# An antibody Fv against the helical face of a DUF4164 protein

The binder covers a largely helical surface of a DUF4164 family protein from an unclassified Variovorax. The heavy chain (VH) lies over a patch rich in valine, isoleucine, leucine and alanine, while the light chain (VL) meets a more charged stretch of glutamates and arginines.

Target: MTQTSTAGSEDATPLEEALAKNVDATEEVRRTADELAIVRAVLDKVPDGAPPEDIELAAERAEELEGGLSSAAEKLDEVNDTLAEELKARGTTNG

Starting Fv: VH: QVHLQQSGAELMKPGASVKISCKATGYTLSYNIMEWVKQRPGHGLEWLGEIIPAIDKTHYNEKFKGKATFTTDTSSNTAYMQLSSLTSEDSAVYYCSRTHFSGRLYYWGQGTSVTVSS VL: DIVMTQATPSIPVTPGESVSISCRSNKSLLGLFTPIYLYWFLQRPGQSPRLLIFRVSNRFSGVPDRFSGSGSGTAFTLRISRVEAADVGIYFCLQSTLGPGTFGAGTKLELK

Predicted starting complex, target first:
């Protein structure tokens, strides 16, 4: 297997991939926060007689958002693992 | 039953402003997303933006910033869109649509025709 | 902004045929953990659009099971089995997963 002068661009690909995932995760977390604010607004209307369908949909969405946040944490763990591997590789392969 | 009733057709002069109403029945506007969509013959559907009263946020399609302004009146359960500085390119049918933050519902008003003529 | 492309502007059909309508995005709509908010609508002549499919593959209440949606990433399909005369009209896809919502240009389904 030959090692050529393109090693730098190959190293940048894992970091670029990790950054893209982190940017996407950040946007999805912001969306989740907005959706949770809407869920809370619906639940605040329960004493005022919010329609039962809206309450049911809010509860279902809250459950989905909870699951989504758990998945986000797992995906961010993958990003952290990628960054940790890259840092280790650069620290140990100073050649 | 969910229903979105829009105001009637408008015939306008260039440079004027128009305000279109969208009254919701069968649900409360304050915890839903209200969107606005433009349809011209031969141009398909264009998303103008959304207003989310529950979190006091409004998002505009960049193409229509400064052209369209969204407001709501929660006491009358009505959403509004104002179009300013009208030109012939603003001649279209405009829809309000109600969406749910879960992505599971999507209802449309009947449309409001706006005609701008010189 | 995400561009949604429906490459086929019109599809002539005979009742009883099956048809597929394509919708492609210029960027993957696949999120890390959120659903793909991809919708299909039918607009019959003289009417406002009506929801058929939400979140790629879920039929809206009252939509016949001969309508089905599929896809992921950048490519999405609406399939209509056993087309009926009432199915004529313009079919639009819409994405609201990334940035401002954007519609496909529409695909007209018309009887031969």
């Amino acid at each position: 297997m030959t090692q050529t002068s393109t090693a730098g661009s190959e190293d940048a690909t894992p970091l670029e991939e990790a950054l893209a995932k982190n940017v996407d995760a950040t946007e999805e977390v912001r969306r989740t926060a907005d959706e949770l604010a809407i869920v809370r607004a619906v639940l605040d209307k329960v004493p005022d007689g919010a329609p039962p369908e809206d309450i049911e949909l809010a509860a279902e969405r809250a459950e989905e958002l909870e699951g989504g946040l758990s998945s986000a944490a797992e995906k961010l763990d993958e990003v952290n693992d990628t960054l940790a591997e890259e840092l280790k590789a650069r620290g140990t392969t100073n050649g | 039953q969910v229903h979105l009733q829009q105001s009637g057709a408008e015939l306008m002069k260039p440079g004027a402003s128009v305000k279109i109403s969208c009254k919701a029945t069968g649900y409360t506007l304050s915890y839903n997303i209200m969107e606005w969509v433009k349809q011209r013959p031969g141009h398909g559907l264009e998303w103008l933006g959304e207003i989310i009263p529950a979190i006091d946020k409004t998002h505009y399609n960049e193409k229509f910033k400064g052209k369209a302004t969204f407001t709501t009146d929660t006491s009358s359960n009505t959403a509004y869109m104002q179009l300013s500085s009208l030109t012939s390119e603003d001649s279209a049918v405009y829809y309000c649509s109600r969406t749910h933050f879960s992505g599971r519902l999507y209802y449309w008003g009947q449309g409001t025709s706006v005609t701008v003529s010189s | 902004d995400i561009v949604m492309t429906q490459a086929t502007p019109s599809i002539p059909v005979t009742p009883g045929e099956s048809v597929s309508i394509s919708c492609r995005s210029n960027k993957s709509l696949l999120g890390l953990f959120t659903p793909i908010y991809l919708y299909w609508f039918l607009q019959r002549p003289g009417q406002s659009p009506r929801l058929l499919i939400f979140r790629v593959s879920n039929r809206f209440s009252g939509v016949p099971d001969r309508f089905s949606g599929s896809g992921s990433g950048t490519a999405f399909t609406l399939r209509i089995s056993r087309v009926e005369a009432a199915d004529v009209g313009i079919y639009f896809c819409l994405q609201s997963t990334l940035g401002p919502g954007t519609f496909g240009a529409g695909t007209k389904l018309e009887l031969k």

Every structure and binding outcome here comes from computation, with no experimental measurement behind it. Numbering is sequential along each chain and follows no antibody scheme. Binder residues are marked VH or VL, and unmarked residues belong to the target. Each variant is built on the best design so far, called the baseline.

## CDR-H1 and CDR-L1

VH Y31L replaces a CDR-H1 tyrosine that rests against Val42, Lys45 and Asp54. Following this substitution, the target is predicted to be bound better than by the starting Fv, and the variant becomes the baseline. The leucine keeps Val42 and Asp54 but gives up Lys45, and neighbouring VH Asn32 gains a hydrogen bond to Asp54. The smaller side chain may let the loop settle while still covering the valine.

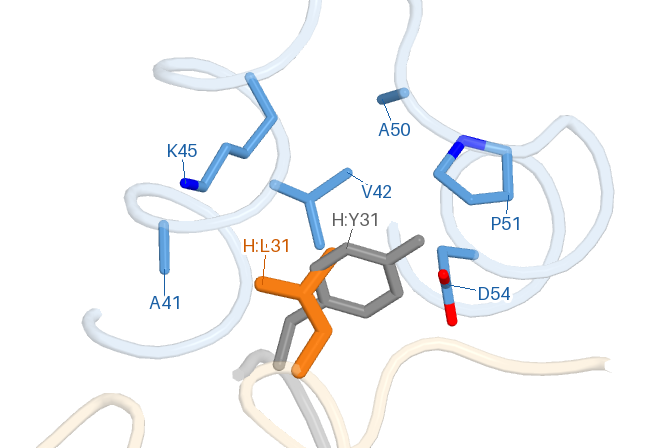
VH Y31L beside Val42, Lys45 and Asp54, with the old side chain gray, the new one orange and target residues blue. These views use one predicted model apiece and draw its polar contacts as dashes; the text counts only contacts that most of the models share.

VL F33L changes a CDR-L1 phenylalanine that touches Glu28, Gly68, Ser71 and Ala72 and has a backbone hydrogen bond to Glu28. With it in place, the binder is predicted to underperform the baseline. Leucine retains all of these contacts except Ser71, and VL Leu32 loses Ala25. In this loop arrangement, the ring probably covers the shallow surface of small residues more fully.

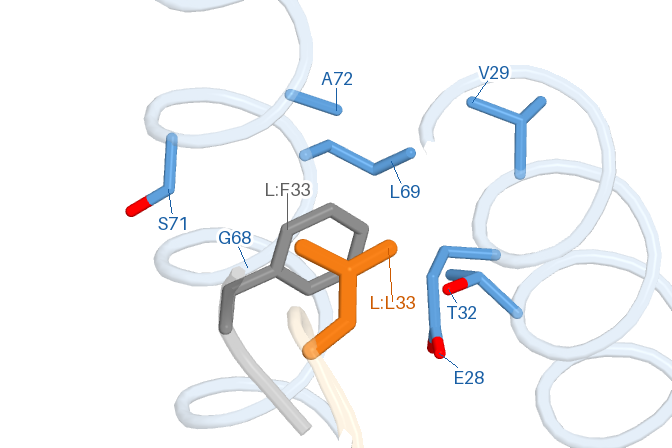
VL F33L near Glu28, Gly68, Ser71 and Ala72.

VH T28L comes together with VL F33M/Y37R. VH Thr28 only grazes Pro51 and Asp54, VL Phe33 sits as before, and VL Tyr37 hydrogen-bonds to Arg61. If the binder takes these substitutions, its complex is expected to form far less readily. No reliable pose emerges. An arginine beside Arg61 could be repelled, but its effect cannot be separated from the others.

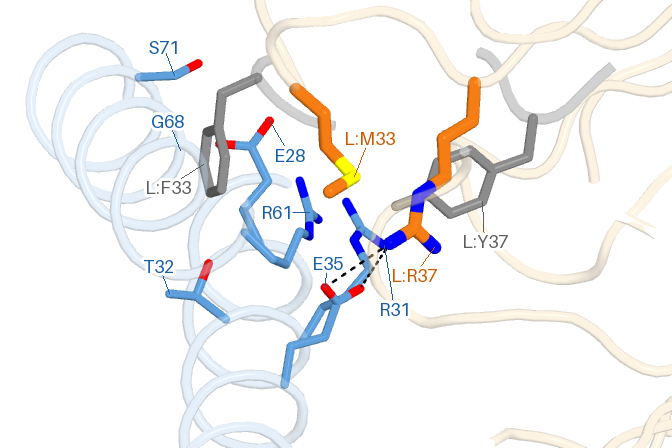
VL F33M/Y37R with Glu28, Arg61 and Gly68.

## CDR-H3 and the surface around Arg61

VH N32V/L105F with VL F33D alters the asparagine bonded to Asp54, a CDR-H3 leucine that skims Leu57, and the ring lying against Glu28. After these changes, predicted binding is far worse than the baseline's, and the binder cannot be placed with confidence. Valine cannot make a side-chain hydrogen bond, and aspartate would bring negative charge near Glu28, so either might contribute.

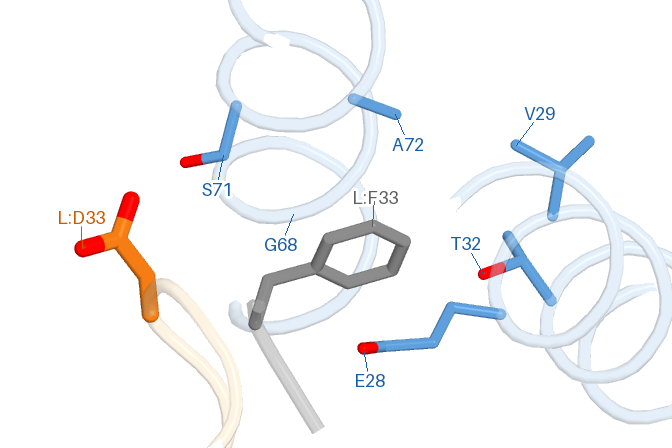
VL F33D laid onto the earlier design's pose, near Glu28, Gly68 and Ala72.

VH F101W joins VL F33D/Y37W. In the baseline, VH Phe101 contacts Asp34, Glu35 and Ile38, VL Phe33 spans Glu28 and the Gly68 patch, and VL Tyr37 bonds to Arg61. So modified, the binder falls short of the baseline in predicted binding. The pose shifts, with VH Trp101 meeting Ile38, Val42, Leu57, Ala58 and Arg61, and VL Trp37 leaning on Arg61. VL Asp33 finds no stable partner, and VH Leu31 and VH Asn32 lose Asp54. The larger rings apparently do not make up for what is lost.

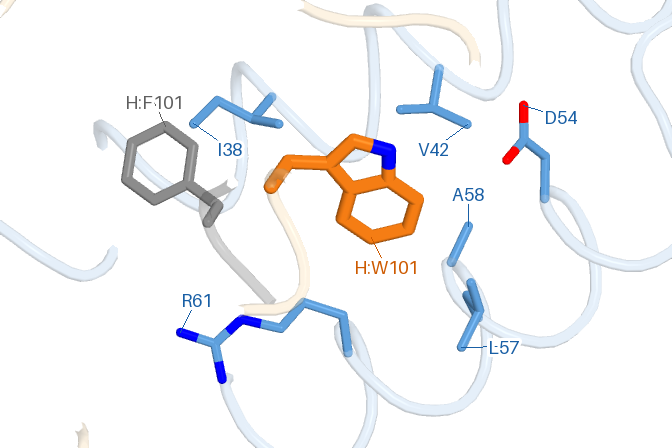
VH F101W among Ile38, Val42, Leu57 and Arg61, with the old binder laid onto the new pose.

VL G31R/T34L/Y37F changes three CDR-L1 residues. The glycine hardly reaches Glu28, the threonine hydrogen-bonds to Glu28 and target Arg31, and the tyrosine bonds to Arg61. With these substitutions, the complex is predicted to form more readily, and all three enter the baseline.

VL Arg31 forms salt bridges with Glu28 and Glu35, although it also lies near the like charges of target Arg31 and Arg61. VL Leu34 now rests on Glu64, Leu65 and Gly68, VL Phe37 lies against Arg61, and VL Phe33 leaves Glu28 and Gly68. The loop seems to trade hydrogen bonds for charge pairing and nonpolar packing, though no single substitution can be credited.

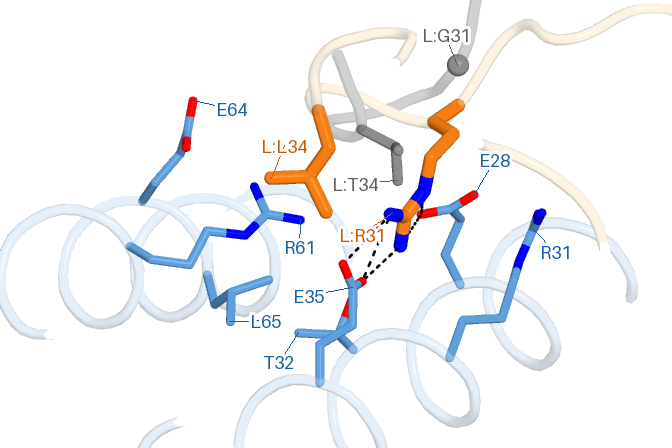
VL G31R/T34L with Glu28, Glu35, Glu64 and Leu65.

## The heavy-chain loops at Leu57 and Val42

VH H100S shortens a CDR-H3 histidine that lies against Leu57. Following this substitution, the target is predicted to be bound far worse than by the baseline. Serine makes no lasting contact, and the pose shifts: VH Ala54 loses Ala41, Val42 and Lys45, while VH Lys57 pairs with Asp34. With the rest of the loop unchanged, the histidine may be what steadies CDR-H3 on Leu57.

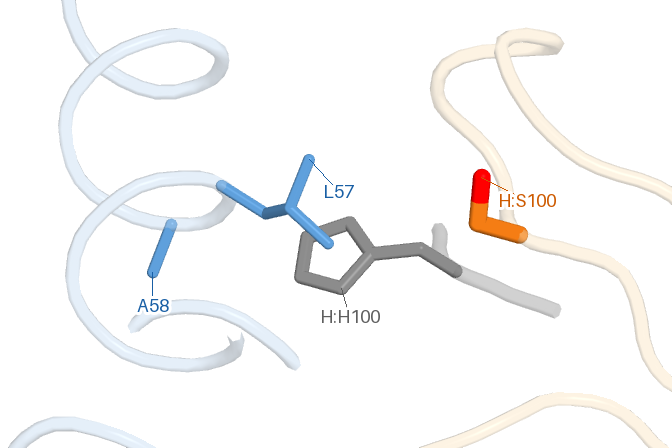
VH H100S beside Leu57 and Ala58.

VH S30V/H100S/S102N combines the same histidine replacement with changes to two serines. VH Ser30 has no stable contact, and VH Ser102 touches Arg61. With all three in place, the binder is predicted to outperform the baseline, and it is carried forward.

VH Val30 reaches Pro47 in a target loop. VH Asn102 packs against Leu57 and Glu60, making a backbone-to-backbone hydrogen bond with the first and another hydrogen bond with the second. VH Ser100 now touches Leu57 too. The added contacts plausibly supply the support that serine alone lacks, so the effect of a substitution can depend on what accompanies it.

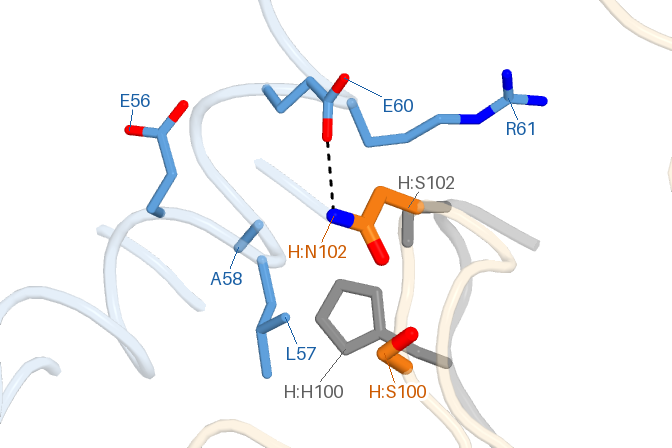
VH H100S/S102N with Leu57, Glu60 and Arg61.

VH A54G removes a CDR-H2 methyl group that sits on Val42. If the binder undergoes this change, its complex is expected to form about as readily, so the baseline keeps alanine. Glycine only brushes Lys45, while VH Thr28 picks up Asp54. The methyl looks dispensable, perhaps because VH Ile55 and VH Phe101 also cover Val42.

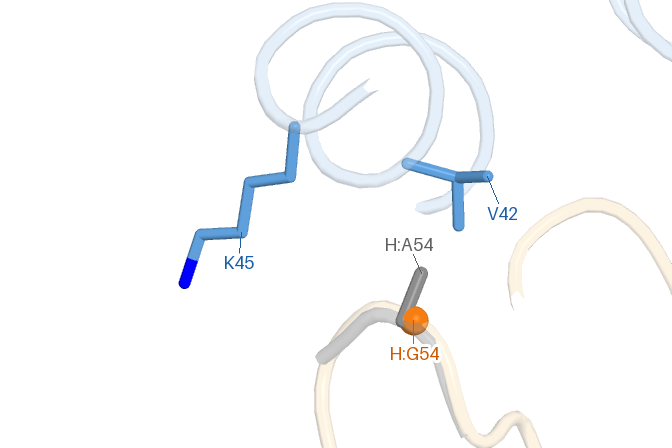
VH A54G near Val42 and Lys45.

## CDR-L1 between Glu28 and Ser71

VH N102F with VL F33Y/L34M replaces the asparagine bonded to Leu57 and Glu60, the ring now touching only Ser71, and the leucine on Glu64 and Leu65. After these substitutions, modelled binding is far worse than the baseline's. There is no dependable pose to explain why, although phenylalanine lacks the amide that suits a neighbour such as Glu60.

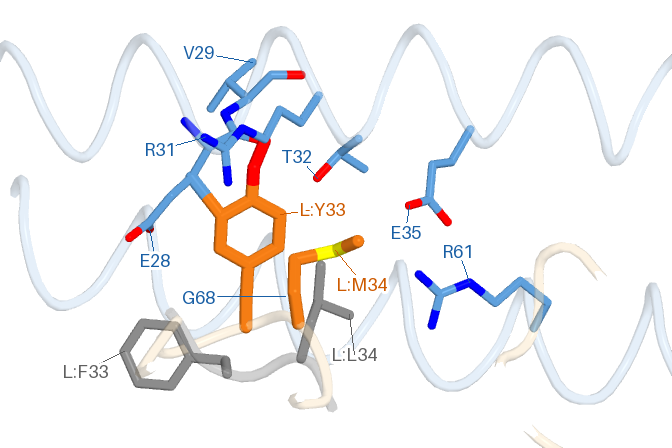
VL F33Y/L34M with Glu28, Thr32, Arg61 and Gly68.

VL F33I puts a branched aliphatic side chain in place of the ring on Ser71. Carrying it, the binder matches the baseline in predicted binding, and the change is not kept. Isoleucine touches Gly67 and Ser71. Since the loop's contacts have rearranged, this position does less, which may explain why isoleucine is tolerated here while leucine is costly in the earlier design.

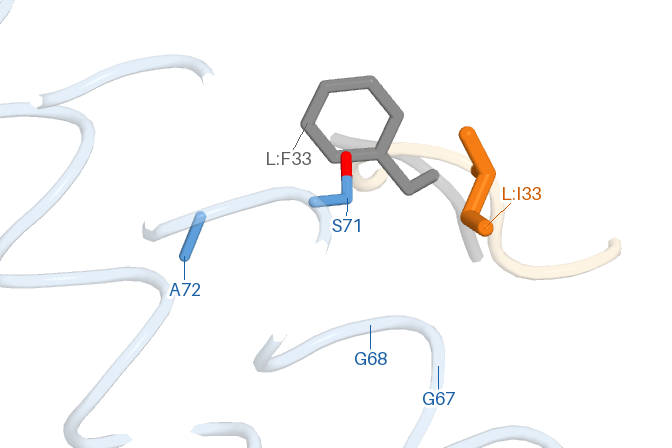
VL F33I beside Gly67, Gly68 and Ser71.

VL L32M exchanges a leucine that contacts Asp24 and Glu28 and has a backbone hydrogen bond to Glu28. The complex is predicted to form about as readily with methionine, and the baseline stands. The new residue touches Asp24, Ala25 and Glu28 but lacks the hydrogen bond, so small gains and losses may cancel.

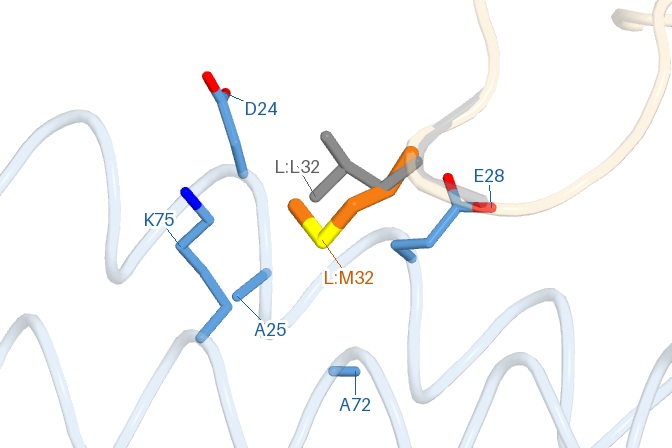
VL L32M with Asp24, Ala25 and Glu28.

## The charged contacts

VH R98P accompanies VL R31K/P35F. VH Arg98 forms a salt bridge with Asp54, VL Arg31 forms one with Glu28, and VL Pro35 rests on Glu64. Following these substitutions, the target is expected to be bound far worse than by the baseline. The pose is too uncertain to read. Proline cannot keep the salt bridge to Asp54, and adding one proline while removing another could distort both loops.

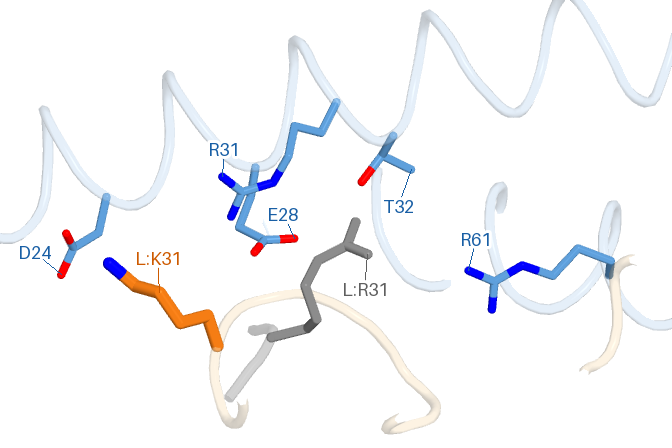
VL R31K laid onto the earlier design's pose, near the target's Glu28, Arg31 and Arg61.

VL R31N/P35T/F37Y alters the arginine paired with Glu28, the proline on Glu64 and the phenylalanine on Arg61. With this set in place, the binder is computed to underperform the baseline. VL Asn31 holds no steady contact, and VL Thr35 scarcely reaches Glu64. VL Tyr37 hydrogen-bonds to Arg61 and Glu64, but this seems insufficient to offset the lost salt bridge and looser packing on Glu64.

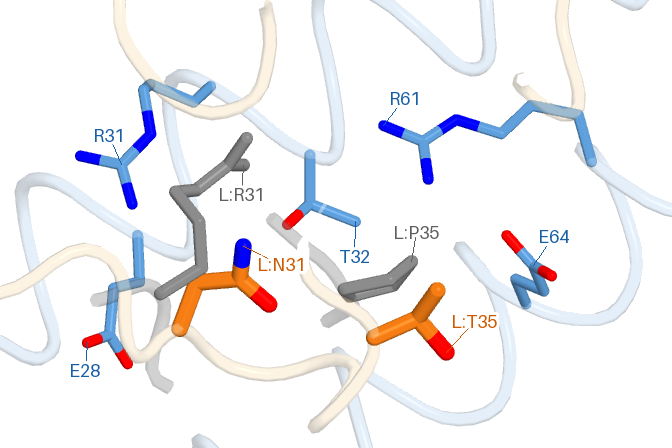
VL R31N/P35T with Glu28, Arg61 and Glu64.

## The Val42 patch and the Asp24 edge

VH A54V with VL L32Y/L34F enlarges the alanine on Val42, the leucine on Asp24 and Glu28, and the leucine on Glu64 and Leu65. If the binder takes all three, its complex is predicted to form far less readily. No trustworthy pose results, so crowding is only a possible explanation.

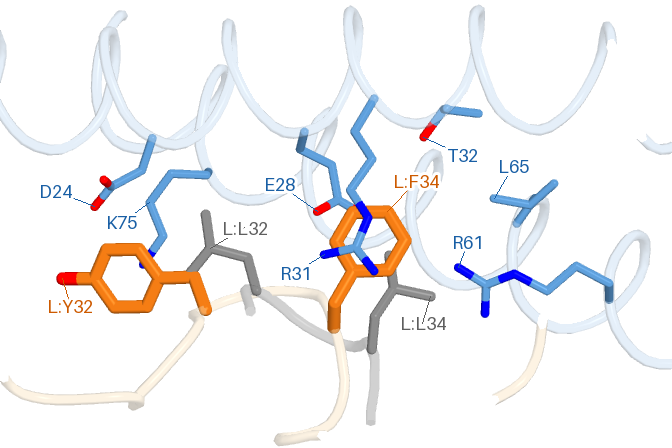
VL L32Y/L34F near Asp24, Glu28 and Leu65.

VH F101V is paired with VL R31Y/L32H. VH Phe101 now sits among Val39, Val42, Ala58 and Arg61, and both VL residues engage Glu28. After these changes, the target is modelled as bound far worse than by the baseline. VH Val101 keeps only Ala58. VL Tyr31 touches Glu28 and hydrogen-bonds to target Arg31 but offers no salt bridge, and VL His32 merely grazes Lys75. An underfilled hydrophobic patch and a weaker hold on Glu28 are both likely costs.

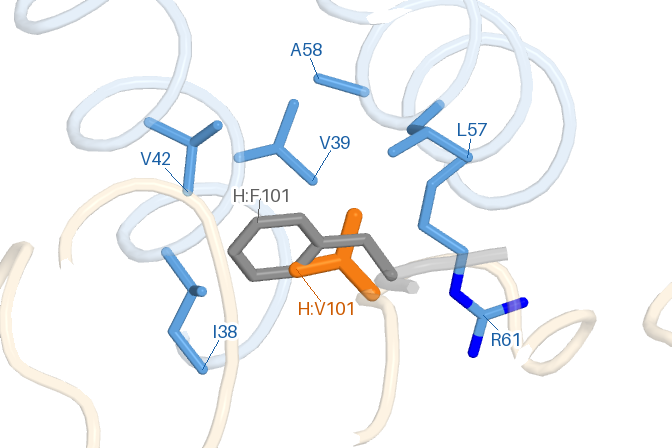
VH F101V among Val39, Val42, Ala58 and Arg61.

VH N32R/I55K comes with VL L32F. VH Asn32 now only skims Asp54 and Leu57, VH Ile55 covers Ala41 and Val42, and VL Leu32 lies on Asp24 and Glu28. With these in place, the binder is predicted to underperform the baseline by a wide margin.

In a shifted pose, VH Arg32 pairs with Asp54 and VH Lys55 with Asp34, while VL Phe32 spreads over a patch including Lys21, Ala25, Ala72 and Leu76. However, VH Val30 and VH Leu31 both lose Pro47, and the leucine also loses Val46. The attractive new contacts may come at the price of pulling CDR-H1 off the target loop.

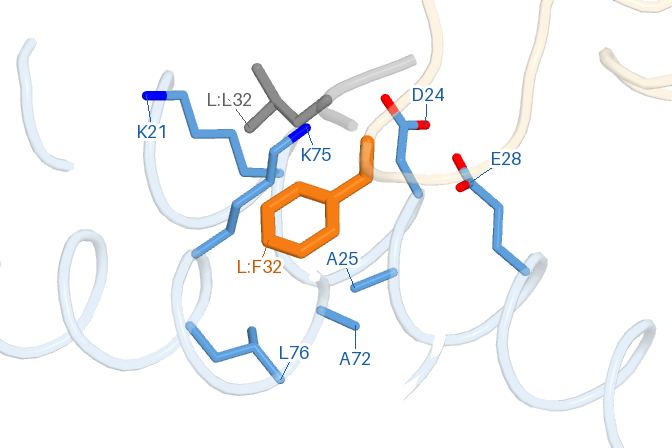
VL L32F near Lys21, Asp24, Ala72 and Lys75, with the old binder laid onto the new pose.

## The whole interface

The best design overall carries VH S30V/Y31L/H100S/S102N and VL G31R/T34L/Y37F. It is predicted to bind far better than the starting Fv, and its interface is modelled with confidence.

Final Fv: VH: QVHLQQSGAELMKPGASVKISCKATGYTLVLNIMEWVKQRPGHGLEWLGEIIPAIDKTHYNEKFKGKATFTTDTSSNTAYMQLSSLTSEDSAVYYCSRTSFNGRLYYWGQGTSVTVSS VL: DIVMTQATPSIPVTPGESVSISCRSNKSLLRLFLPIFLYWFLQRPGQSPRLLIFRVSNRFSGVPDRFSGSGSGTAFTLRISRVEAADVGIYFCLQSTLGPGTFGAGTKLELK

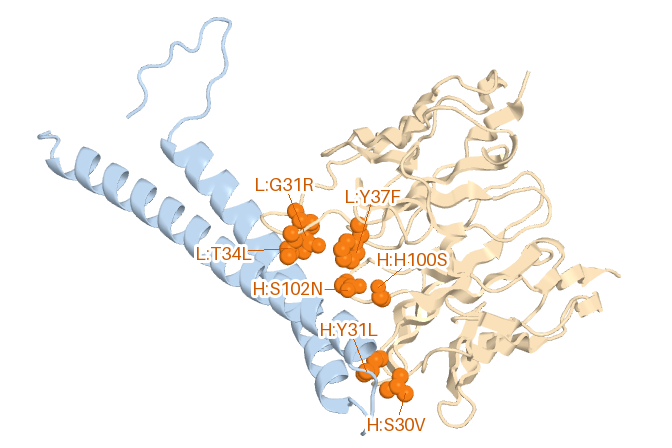
The final complex, with the target pale blue, the binder pale orange and side chains that differ from the start as orange spheres.

In the heavy chain, the predictions favor moderate aliphatic side chains at VH 30 and 31 against the Val46 and Pro47 loop, and at VH 55 over Ala41 and Val42. They favor phenylalanine at VH 101 in the central hydrophobic patch, flanked by VH Arg98 paired with Asp54 and VH Asn102 bonded to Leu57 and Glu60. In the light chain, they favor arginine at VL 31 facing Glu28, leucine at VL 34 on Glu64 and Leu65, and phenylalanine at VL 37 against Arg61. Most of these preferences rest on combined substitutions. Single substitutions show room for glycine at VH 54, methionine at VL 32 and isoleucine at VL 33.

The predictions argue against shortening VH His100 on its own. They also disfavor combinations that put aspartate at VL 33 or arginine at VL 37, remove the salt bridges to Glu28 or Asp54, or enlarge several packed side chains at once. Extra contacts appear to offer little when they displace the binder from those it already has.